Side-chain replacements in a nanobody against aspartate 1-decarboxylase

This site on aspartate 1-decarboxylase mixes small nonpolar side chains and exposed loop backbone with acidic and basic residues. A binder has to cover the greasy parts closely without stranding polar groups or bringing like charges together.

Target sequence: MRLKILRAKLHQATVTHAALNYHGSLTIDPELMAAVGLHPYEAVTVGNAATGLRGETYVIPGVPGQGQIELNGAMARLGTVGDRLIIMAFADLEPQELPGFKPRVVILDQHNRILEVIDSPPIERAWVDQTPLVDSLGLPSH

Starting nanobody: QVQLQESGGGLVQAGGSLRLSCAASGNTSGIYLMGWYRQAPGKEREFVAAITTGGDTFYADSVKGRFTISRDNAKNTVYLQMNSLKPEDTAVYYCASKLYRYWGQGTQVTVSS

The two are predicted to dock like this:
């Protein structure tokens, strides 16, 4: 039995371009891909925070350093320039692979620069090591 | 808070070689990619090459096969080996990091015919 576990997330990615007449994919700046460990052609789930629409596609690397988040082909129907996306990749893990596993998560600003790198606890500590009430009650991220 | 320092530019004959260096200092945590752009007089700045901390490399089509980017993780330094240089490679070469939030001062590369 394999479990689908969050492996990588880009939170609040801002759409920089949408082109219906292009190969169907999601273009991501290679620096952002490296930050969360995404690979070319990896399948991702994309949610649009503005509309609630969701889609699945694969990623391709853009030109490094331009902060590209581009909706290509049919993905262009998912949102428009300026929309904020949640981009997630999942790993299929056997239960014995769970110990020590943790997702790589970054929060982006409106220009797709890394605002925060989330220090996620490994799975076995995620049951007890969460103290979200202090941070979720409005304390500034450091 | 990141400072980038280029070196290694200069004048070279067509067909020659140069090696550029870019050293990063300051708060280098969170650098996942470093890269090179260039700007020739009267032209827009264009991408040349980049490398991730994991060693993945990216090249513009115009330099692929002639330029090689590499990195030394211990020194937070990237290198651009430029071989088979052409007059069209003449430009100011800039090092950049963190989605081009941080730029070096630039180093001039001039290729004479």
């Amino acid at each position: 039995m394999r479990l689908k576990i969050l492996r990588a997330k880009l939170h609040q990615a801002t759409v920089t371009h949408a082109a219906l007449n292009y190969h169907g994919s999601l273009t991501i700046d290679p620096e952002l891909m490296a930050a969360v460990g995404l690979h070319p052609y990896e399948a991702v789930t994309v949610g649009n925070a503005a509309t609630g629409l969701r889609g699945e596609t694969y990623v391709i690397p853009g030109v490094p350093g331009q902060g590209q988040i581009e909706l290509n082909g049919a993905m262009a129907r998912l949102g428009t320039v300026g929309d904020r996306l949640i981009i997630m990749a999942f790993a299929d893990l056997e239960p014995q692979e769970l110990p020590g596993f943790k997702p790589r998560v970054v929060i982006l600003d409106q220009h797709n620069r890394i605002l925060e790198v989330i220090d996620s606890p490994p799975i076995e500590r995620a049951w007890v090591d969460q103290t979200p009430l202090v941070d979720s009650l409005g304390l500034p991220s450091h | 808070q990141v400072q980038l320092q280029e070196s290694g530019g200069g004048l070279v004959q067509a067909g020659g070689s140069l090696r550029l260096s870019c050293a990063a200092s300051g708060n280098t945590s969170g650098i996942y990619l470093m890269g090179w752009y260039r700007q020739a007089p009267g032209k827009e700045r264009e991408f040349v090459a980049a490398i991730t901390t994991g060693g993945d490399t990216f090249y513009a089509d115009s330099v692929k096969g002639r330029f090689t980017i590499s990195r030394d993780n211990a020194k937070n330094t990237v290198y651009l080996q430029m071989n088979s240089l052409k007059p069209e490679d003449t430009a100011v070469y800039y090092c950049a990091s963190k989605l081009y939030r941080y730029w070096g001062q630039g180093t001039q590369v001039t290729v004479s015919s």

Numbering is sequential along each chain, with no antibody scheme. All structures and outcomes here, including the effect of every replacement, are predictions rather than measurements.

At the start, the nanobody's CDR1 lies against the target helix spanning P30 to A35. CDR2 and framework F47 gather around target P64, while CDR3 reaches target E31, G65 and R113. Each mutant is built on and compared with the current lead, initially this starting design.

Mutant 1. L99Y changes a CDR3 leucine that nestles among target D29, E31, L32, G65, G67 and R113, with its backbone hydrogen-bonded to E31. The mutant scores far below the starting design, and no reliable binding arrangement emerges. The space is probably too closely shaped for a large, flat ring.

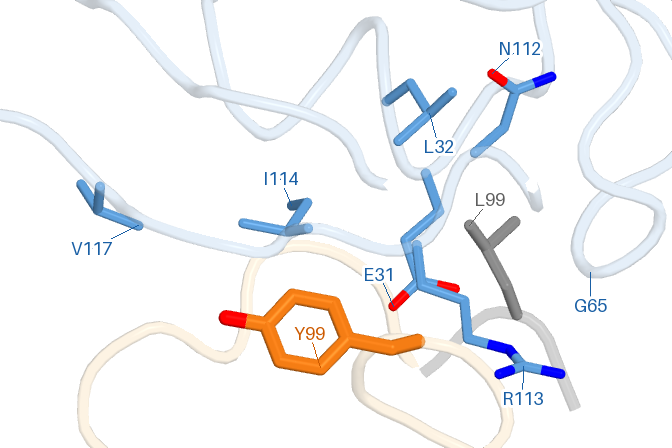
L99Y near target E31, L32, G65 and R113, with the old side chain gray, the new one orange and target residues blue. Throughout, dashed lines are the polar contacts of just the one model drawn; the discussion ignores those that don't recur across predictions.

Mutant 2. G30R adds a side chain at a CDR1 position with no consistent target contact. It is computed to be highly favorable and becomes the current lead. The arginine touches target V117 and hydrogen-bonds to its backbone. Nanobody S97 and K98 gain hydrogen bonds to target E31 and the G65 backbone, respectively, while Y32 leaves target I114 and Y100 leaves G65. Such scattered changes suggest that removing a flexible glycine helps the loops settle.

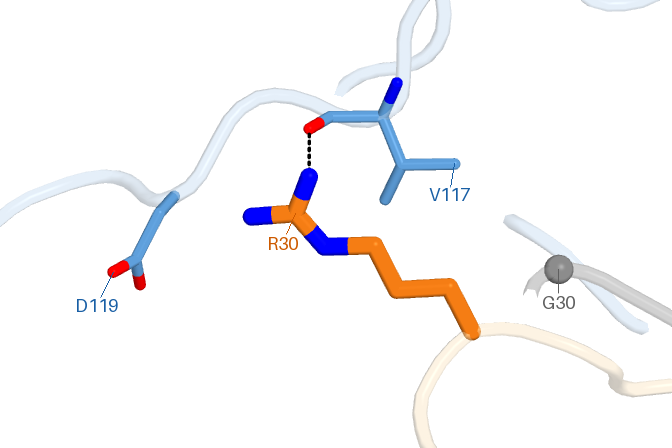
G30R beside target V117 and D119.

Mutant 3. L33T shortens a CDR1 leucine resting against target P30, E31 and P64. The calculation strongly disfavors it and cannot place the nanobody with confidence. A small, polar threonine probably fails to fill the gap between the two prolines.

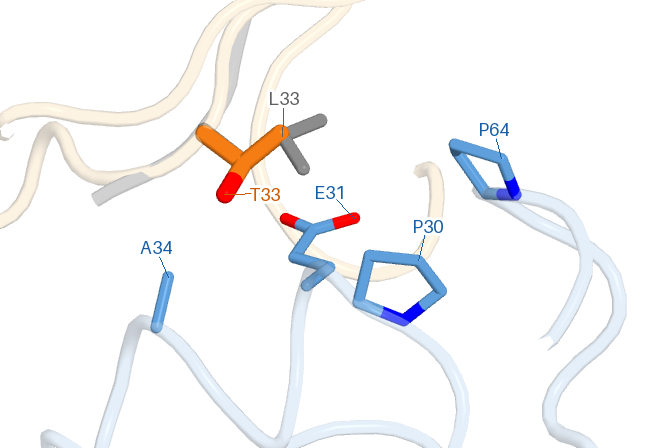
L33T overlaid on the earlier design's pose, with target P30, E31, A34 and P64.

Mutant 4. Y100L replaces a CDR3 tyrosine that now lies against target I114 and V117. This mutant is predicted to bind more tightly and takes over as the current lead. Leucine keeps only the I114 contact, and neighboring nanobody R101 gains a hydrogen bond to the I114 backbone. The smaller side chain may let CDR3 approach that backbone more closely.

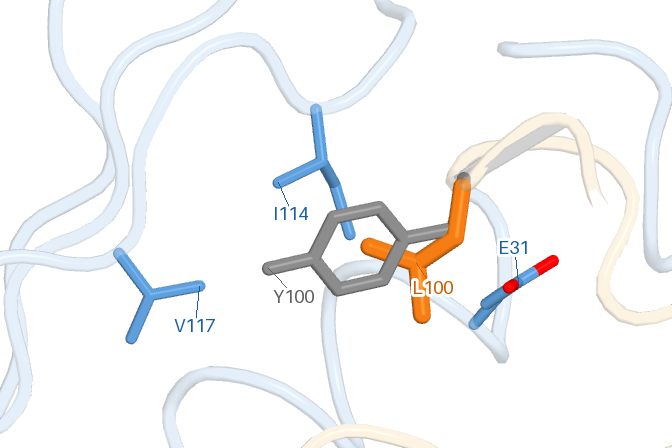
Y100L with target E31, I114 and V117.

Mutant 5. F58Y adds a hydroxyl to the CDR2 ring that covers target P30 and P64. It scores about level with the current lead, which stays. Tyrosine keeps both contacts and also reaches target P61, so the hydroxyl seems to be accommodated without adding much.

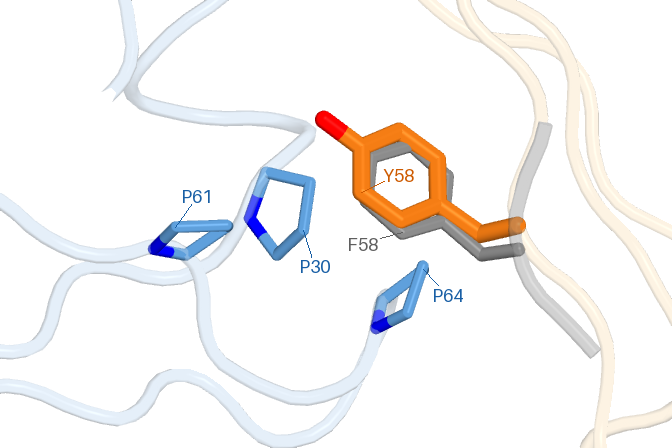
F58Y with target P30, P61 and P64.

Mutant 6. L33H puts an imidazole in place of the leucine touching target P30, E31 and P64. The result is computed to be very unfavorable, and the position of the nanobody becomes uncertain. A flat, polar ring is likely a poor substitute for leucine against proline surfaces.

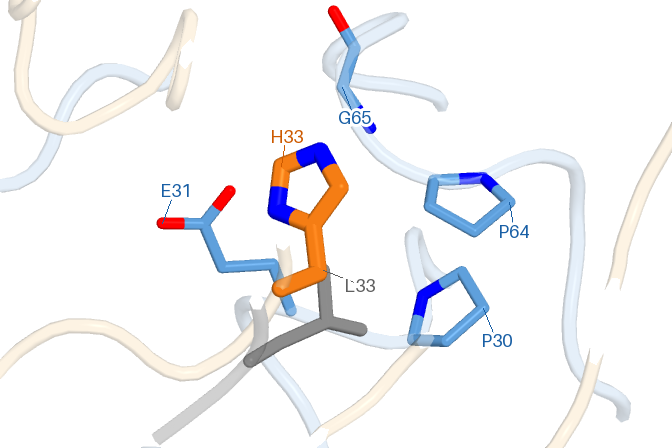
L33H with target P30, E31, P64 and G65.

Mutant 7. R30T replaces the CDR1 arginine, which only grazes target V117 in the current lead. The calculation is essentially indifferent, so arginine is kept. Threonine makes no lasting target contact, suggesting that the earlier gain owed more to losing glycine than to arginine's own interactions.

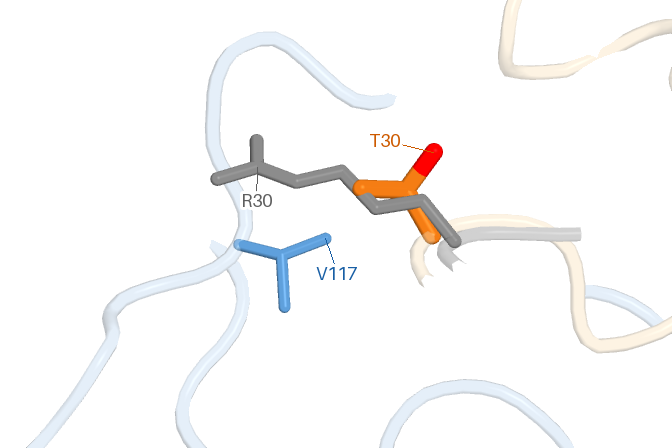
R30T near target V117.

Mutant 8. L99I moves a branch in the leucine surrounded by target D29, E31, L32, G65, G67 and R113, whose backbone now bonds to both E31 and I114. Predicted binding is much weaker. Isoleucine preserves those hydrogen bonds and touches I114, but loses G65 and G67. With tyrosine also disfavored, the site appears to select leucine's shape, beyond mere hydrophobicity.

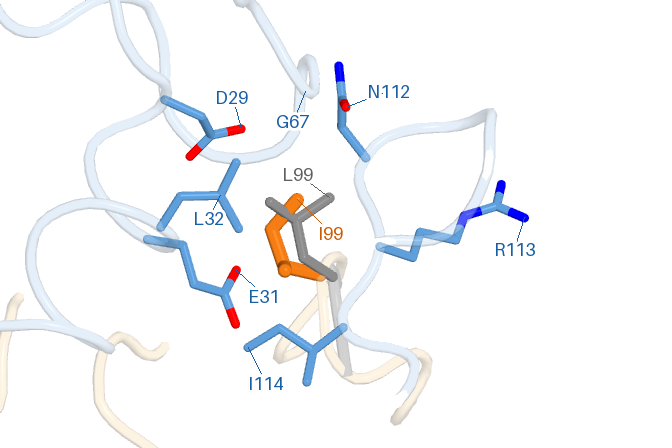
L99I among target D29, E31, L32, G67, R113 and I114.

Mutant 9. F58W enlarges the ring lying over target P30 and P64. It scores below the current lead. Tryptophan still touches both prolines, but nanobody T52 loses contact with target A34. The wider ring may nudge CDR2 out of position.

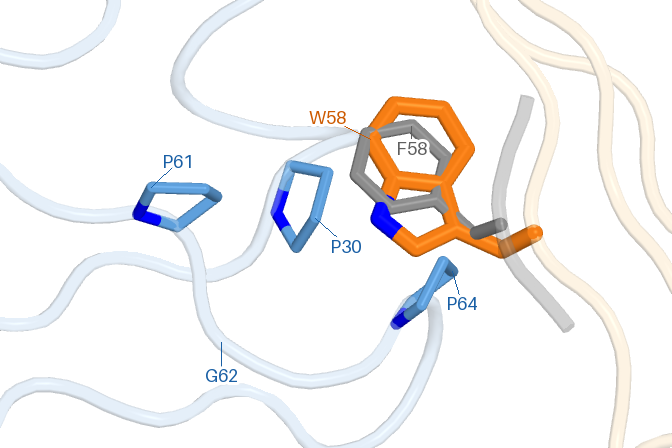
F58W with target P30, P61, G62 and P64.

Mutant 10. K98N removes the charge from a CDR3 lysine that touches target G65, hydrogen-bonds to the G65 backbone and uses its own backbone to bond to target E31. The computed effect is negligible, and lysine stays. Asparagine reproduces all these interactions, so the positive charge appears dispensable.

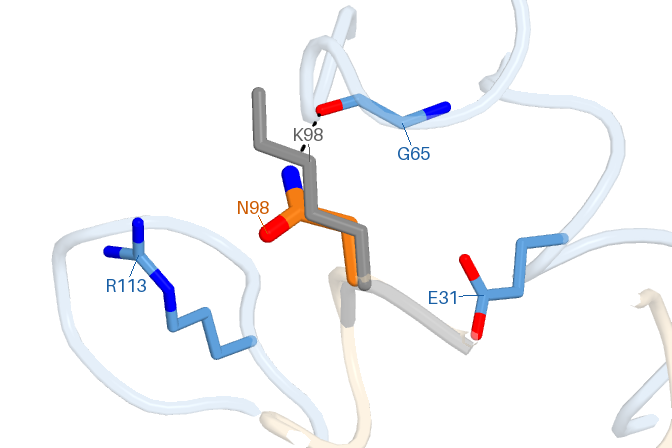
K98N with target E31, G65 and R113.

Mutant 11. F58L exchanges the ring on target P30 and P64 for an aliphatic side chain. Predicted binding hardly changes, and phenylalanine is retained. Leucine touches only P30. Nanobody L33 also loses target P64 and R101 loses a salt bridge to target D109, while L99 gains target I114. An aromatic ring seems optional at position 58.

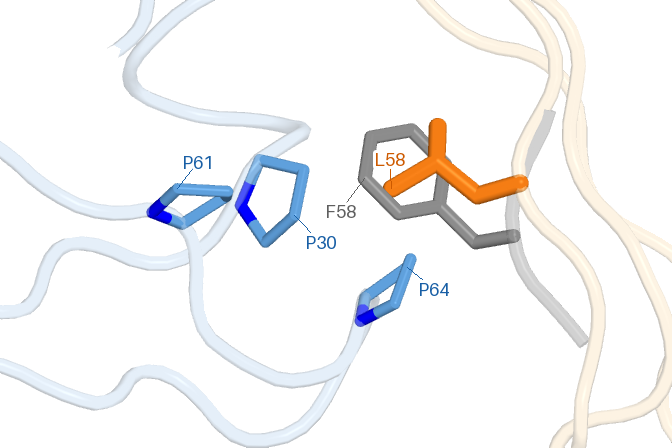
F58L with target P30, P61 and P64.

Mutant 12. L33Y introduces a phenol ring where leucine meets target P30, E31 and P64. It is disfavored by the calculation, though less severely than threonine or histidine. Tyrosine keeps E31 and P64 but loses P30, and nanobody L99 gains target I114. Nanobody A50 slips off target P64, while Y37 and S97 lose hydrogen bonds to the P64 backbone and E31, respectively. The ring may supply some nonpolar cover while crowding its neighbors.

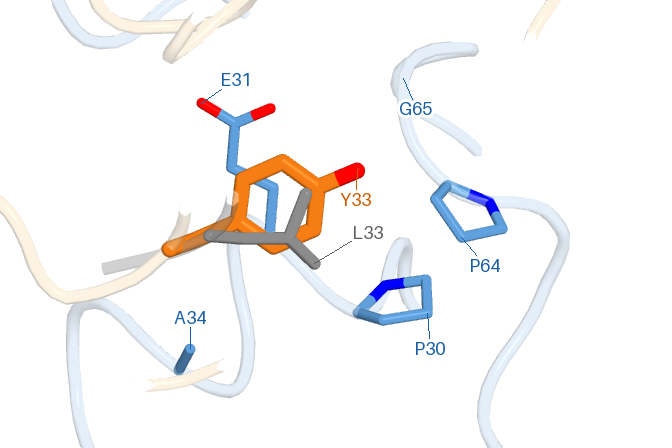
L33Y with target P30, E31, A34, P64 and G65.

Mutant 13. S97I replaces the CDR3 serine that hydrogen-bonds to target E31. The mutant scores about the same as the current lead and is not carried forward. Isoleucine only brushes E31, and nanobody L33 and T52 lose target P64 and A34, respectively. The serine's hydrogen bond apparently contributes little.

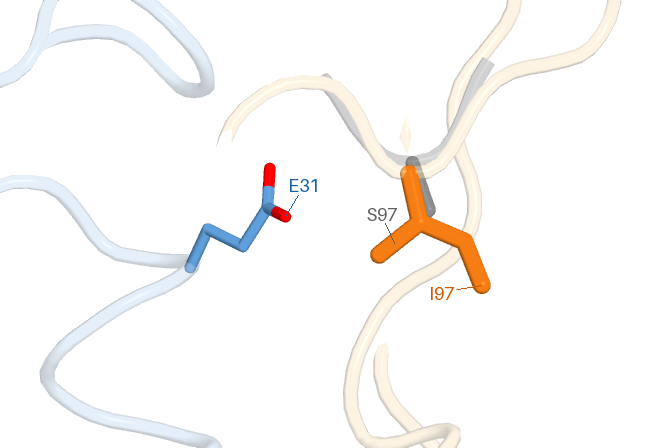
S97I beside target E31.

Mutant 14. R30F places an aromatic ring where arginine skims target V117. The outcome is computed to be neutral, leaving arginine in place. Phenylalanine rests on V117 and nanobody L99 gains target I114, while the contact of T52 with target A34 and the salt bridge from R101 to target D109 disappear. Very different side chains thus serve about equally at position 30.

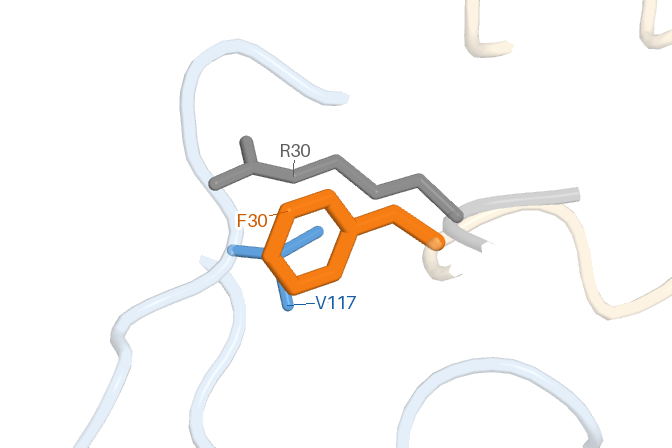
R30F beside target V117.

Mutant 15. L100P substitutes proline for the CDR3 leucine touching target I114. It scores far below the current lead and yields no dependable model of the complex. Proline restricts the backbone and lacks an amide hydrogen, which may distort the stretch where nanobody L99 and R101 bond to target I114.

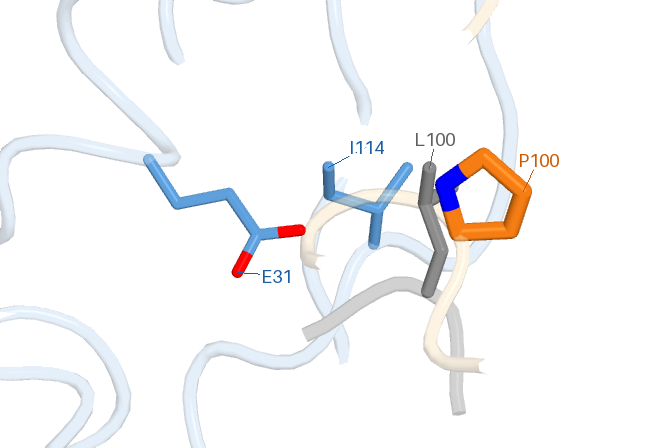
L100P overlaid on the earlier design's pose, with target E31 and I114.

Mutant 16. K98T shortens the lysine that hydrogen-bonds to target E31 and G65. The calculation shows no real preference, so the current lead stands. Threonine keeps the backbone bond to E31 and touches G65 without hydrogen-bonding to it. Nanobody Y37 gains G65 as L99 loses it, and S97 loses its bond to E31. What lysine, asparagine and threonine share, including the backbone bond, probably matters more than their differences.

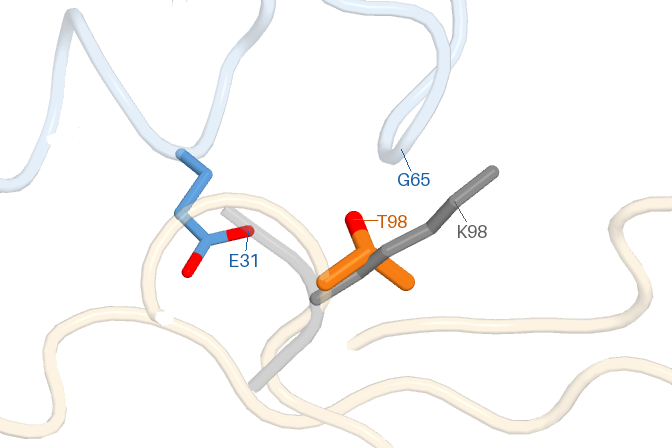
K98T with target E31 and G65.

Mutant 17. S97D swaps the serine hydrogen-bonded to target E31 for aspartate. The mutant is predicted to bind far more weakly, with no trustworthy placement on the target. Since isoleucine is tolerated, repulsion between neighboring carboxylates is a likelier cause than the missing hydrogen bond.

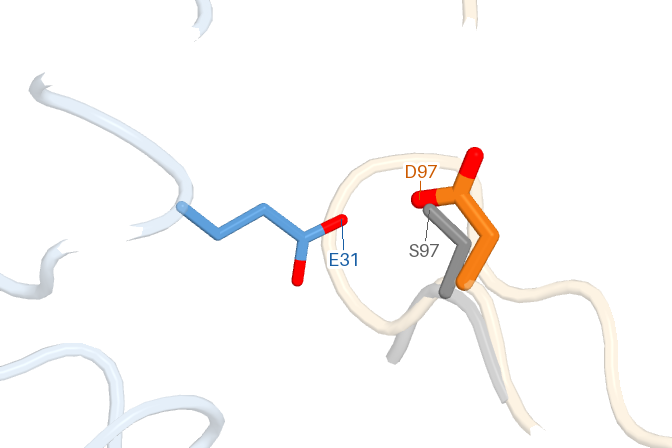
S97D overlaid on the earlier design's pose, with target E31.

Mutant 18. Y32K replaces the CDR1 tyrosine lying on target A34 and A35. It scores above the current lead and succeeds it. Lysine keeps both alanine contacts, presumably through its hydrocarbon stem, but sits near the like charge of target R104, and nanobody T52 loses target A34. These contacts do not explain the gain.

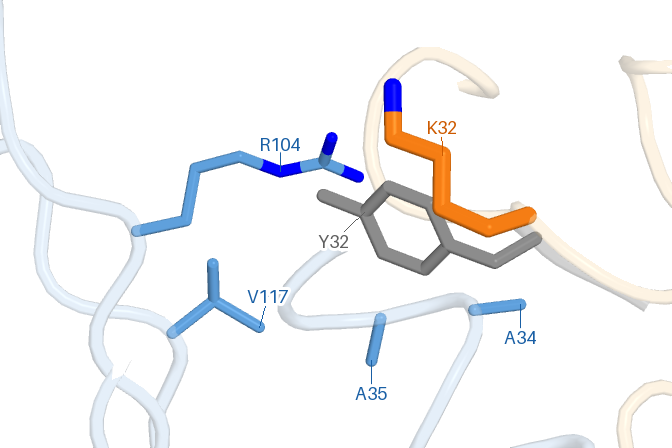
Y32K with target A34, A35, R104 and V117.

The best design carries G30R, Y100L and Y32K. It scores far above the start, and its interface is predicted with confidence.

Final nanobody: QVQLQESGGGLVQAGGSLRLSCAASGNTSRIKLMGWYRQAPGKEREFVAAITTGGDTFYADSVKGRFTISRDNAKNTVYLQMNSLKPEDTAVYYCASKLLRYWGQGTQVTVSS

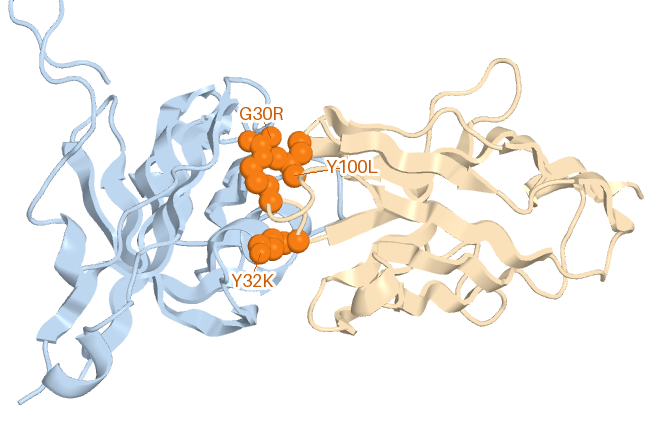
The whole final complex, with the target pale blue, the nanobody pale orange and side chains that differ from the start as orange spheres.

Against this target, the predictions favor two closely fitted leucines: nanobody L33 between target P30, E31 and P64, and L99 between the helix and the G65 and R113 loops. Every replacement tried at either position is disfavored. Around them, nanobody F47, A50 and F58 cover target P64, and CDR3 forms hydrogen bonds involving its own backbone or the target's at E31, G65 and I114.

The calculation prefers leucine to tyrosine at nanobody position 100, lysine to tyrosine at 32, and a side chain to glycine at 30, where arginine, threonine and phenylalanine are comparable. Position 58 accepts phenylalanine, tyrosine or leucine, 97 accepts serine or isoleucine, and 98 accepts lysine, asparagine or threonine. Beyond reshaping the two leucines, the changes predicted to harm binding are tryptophan at 58, proline at 100 and an acidic side chain at 97, next to target E31.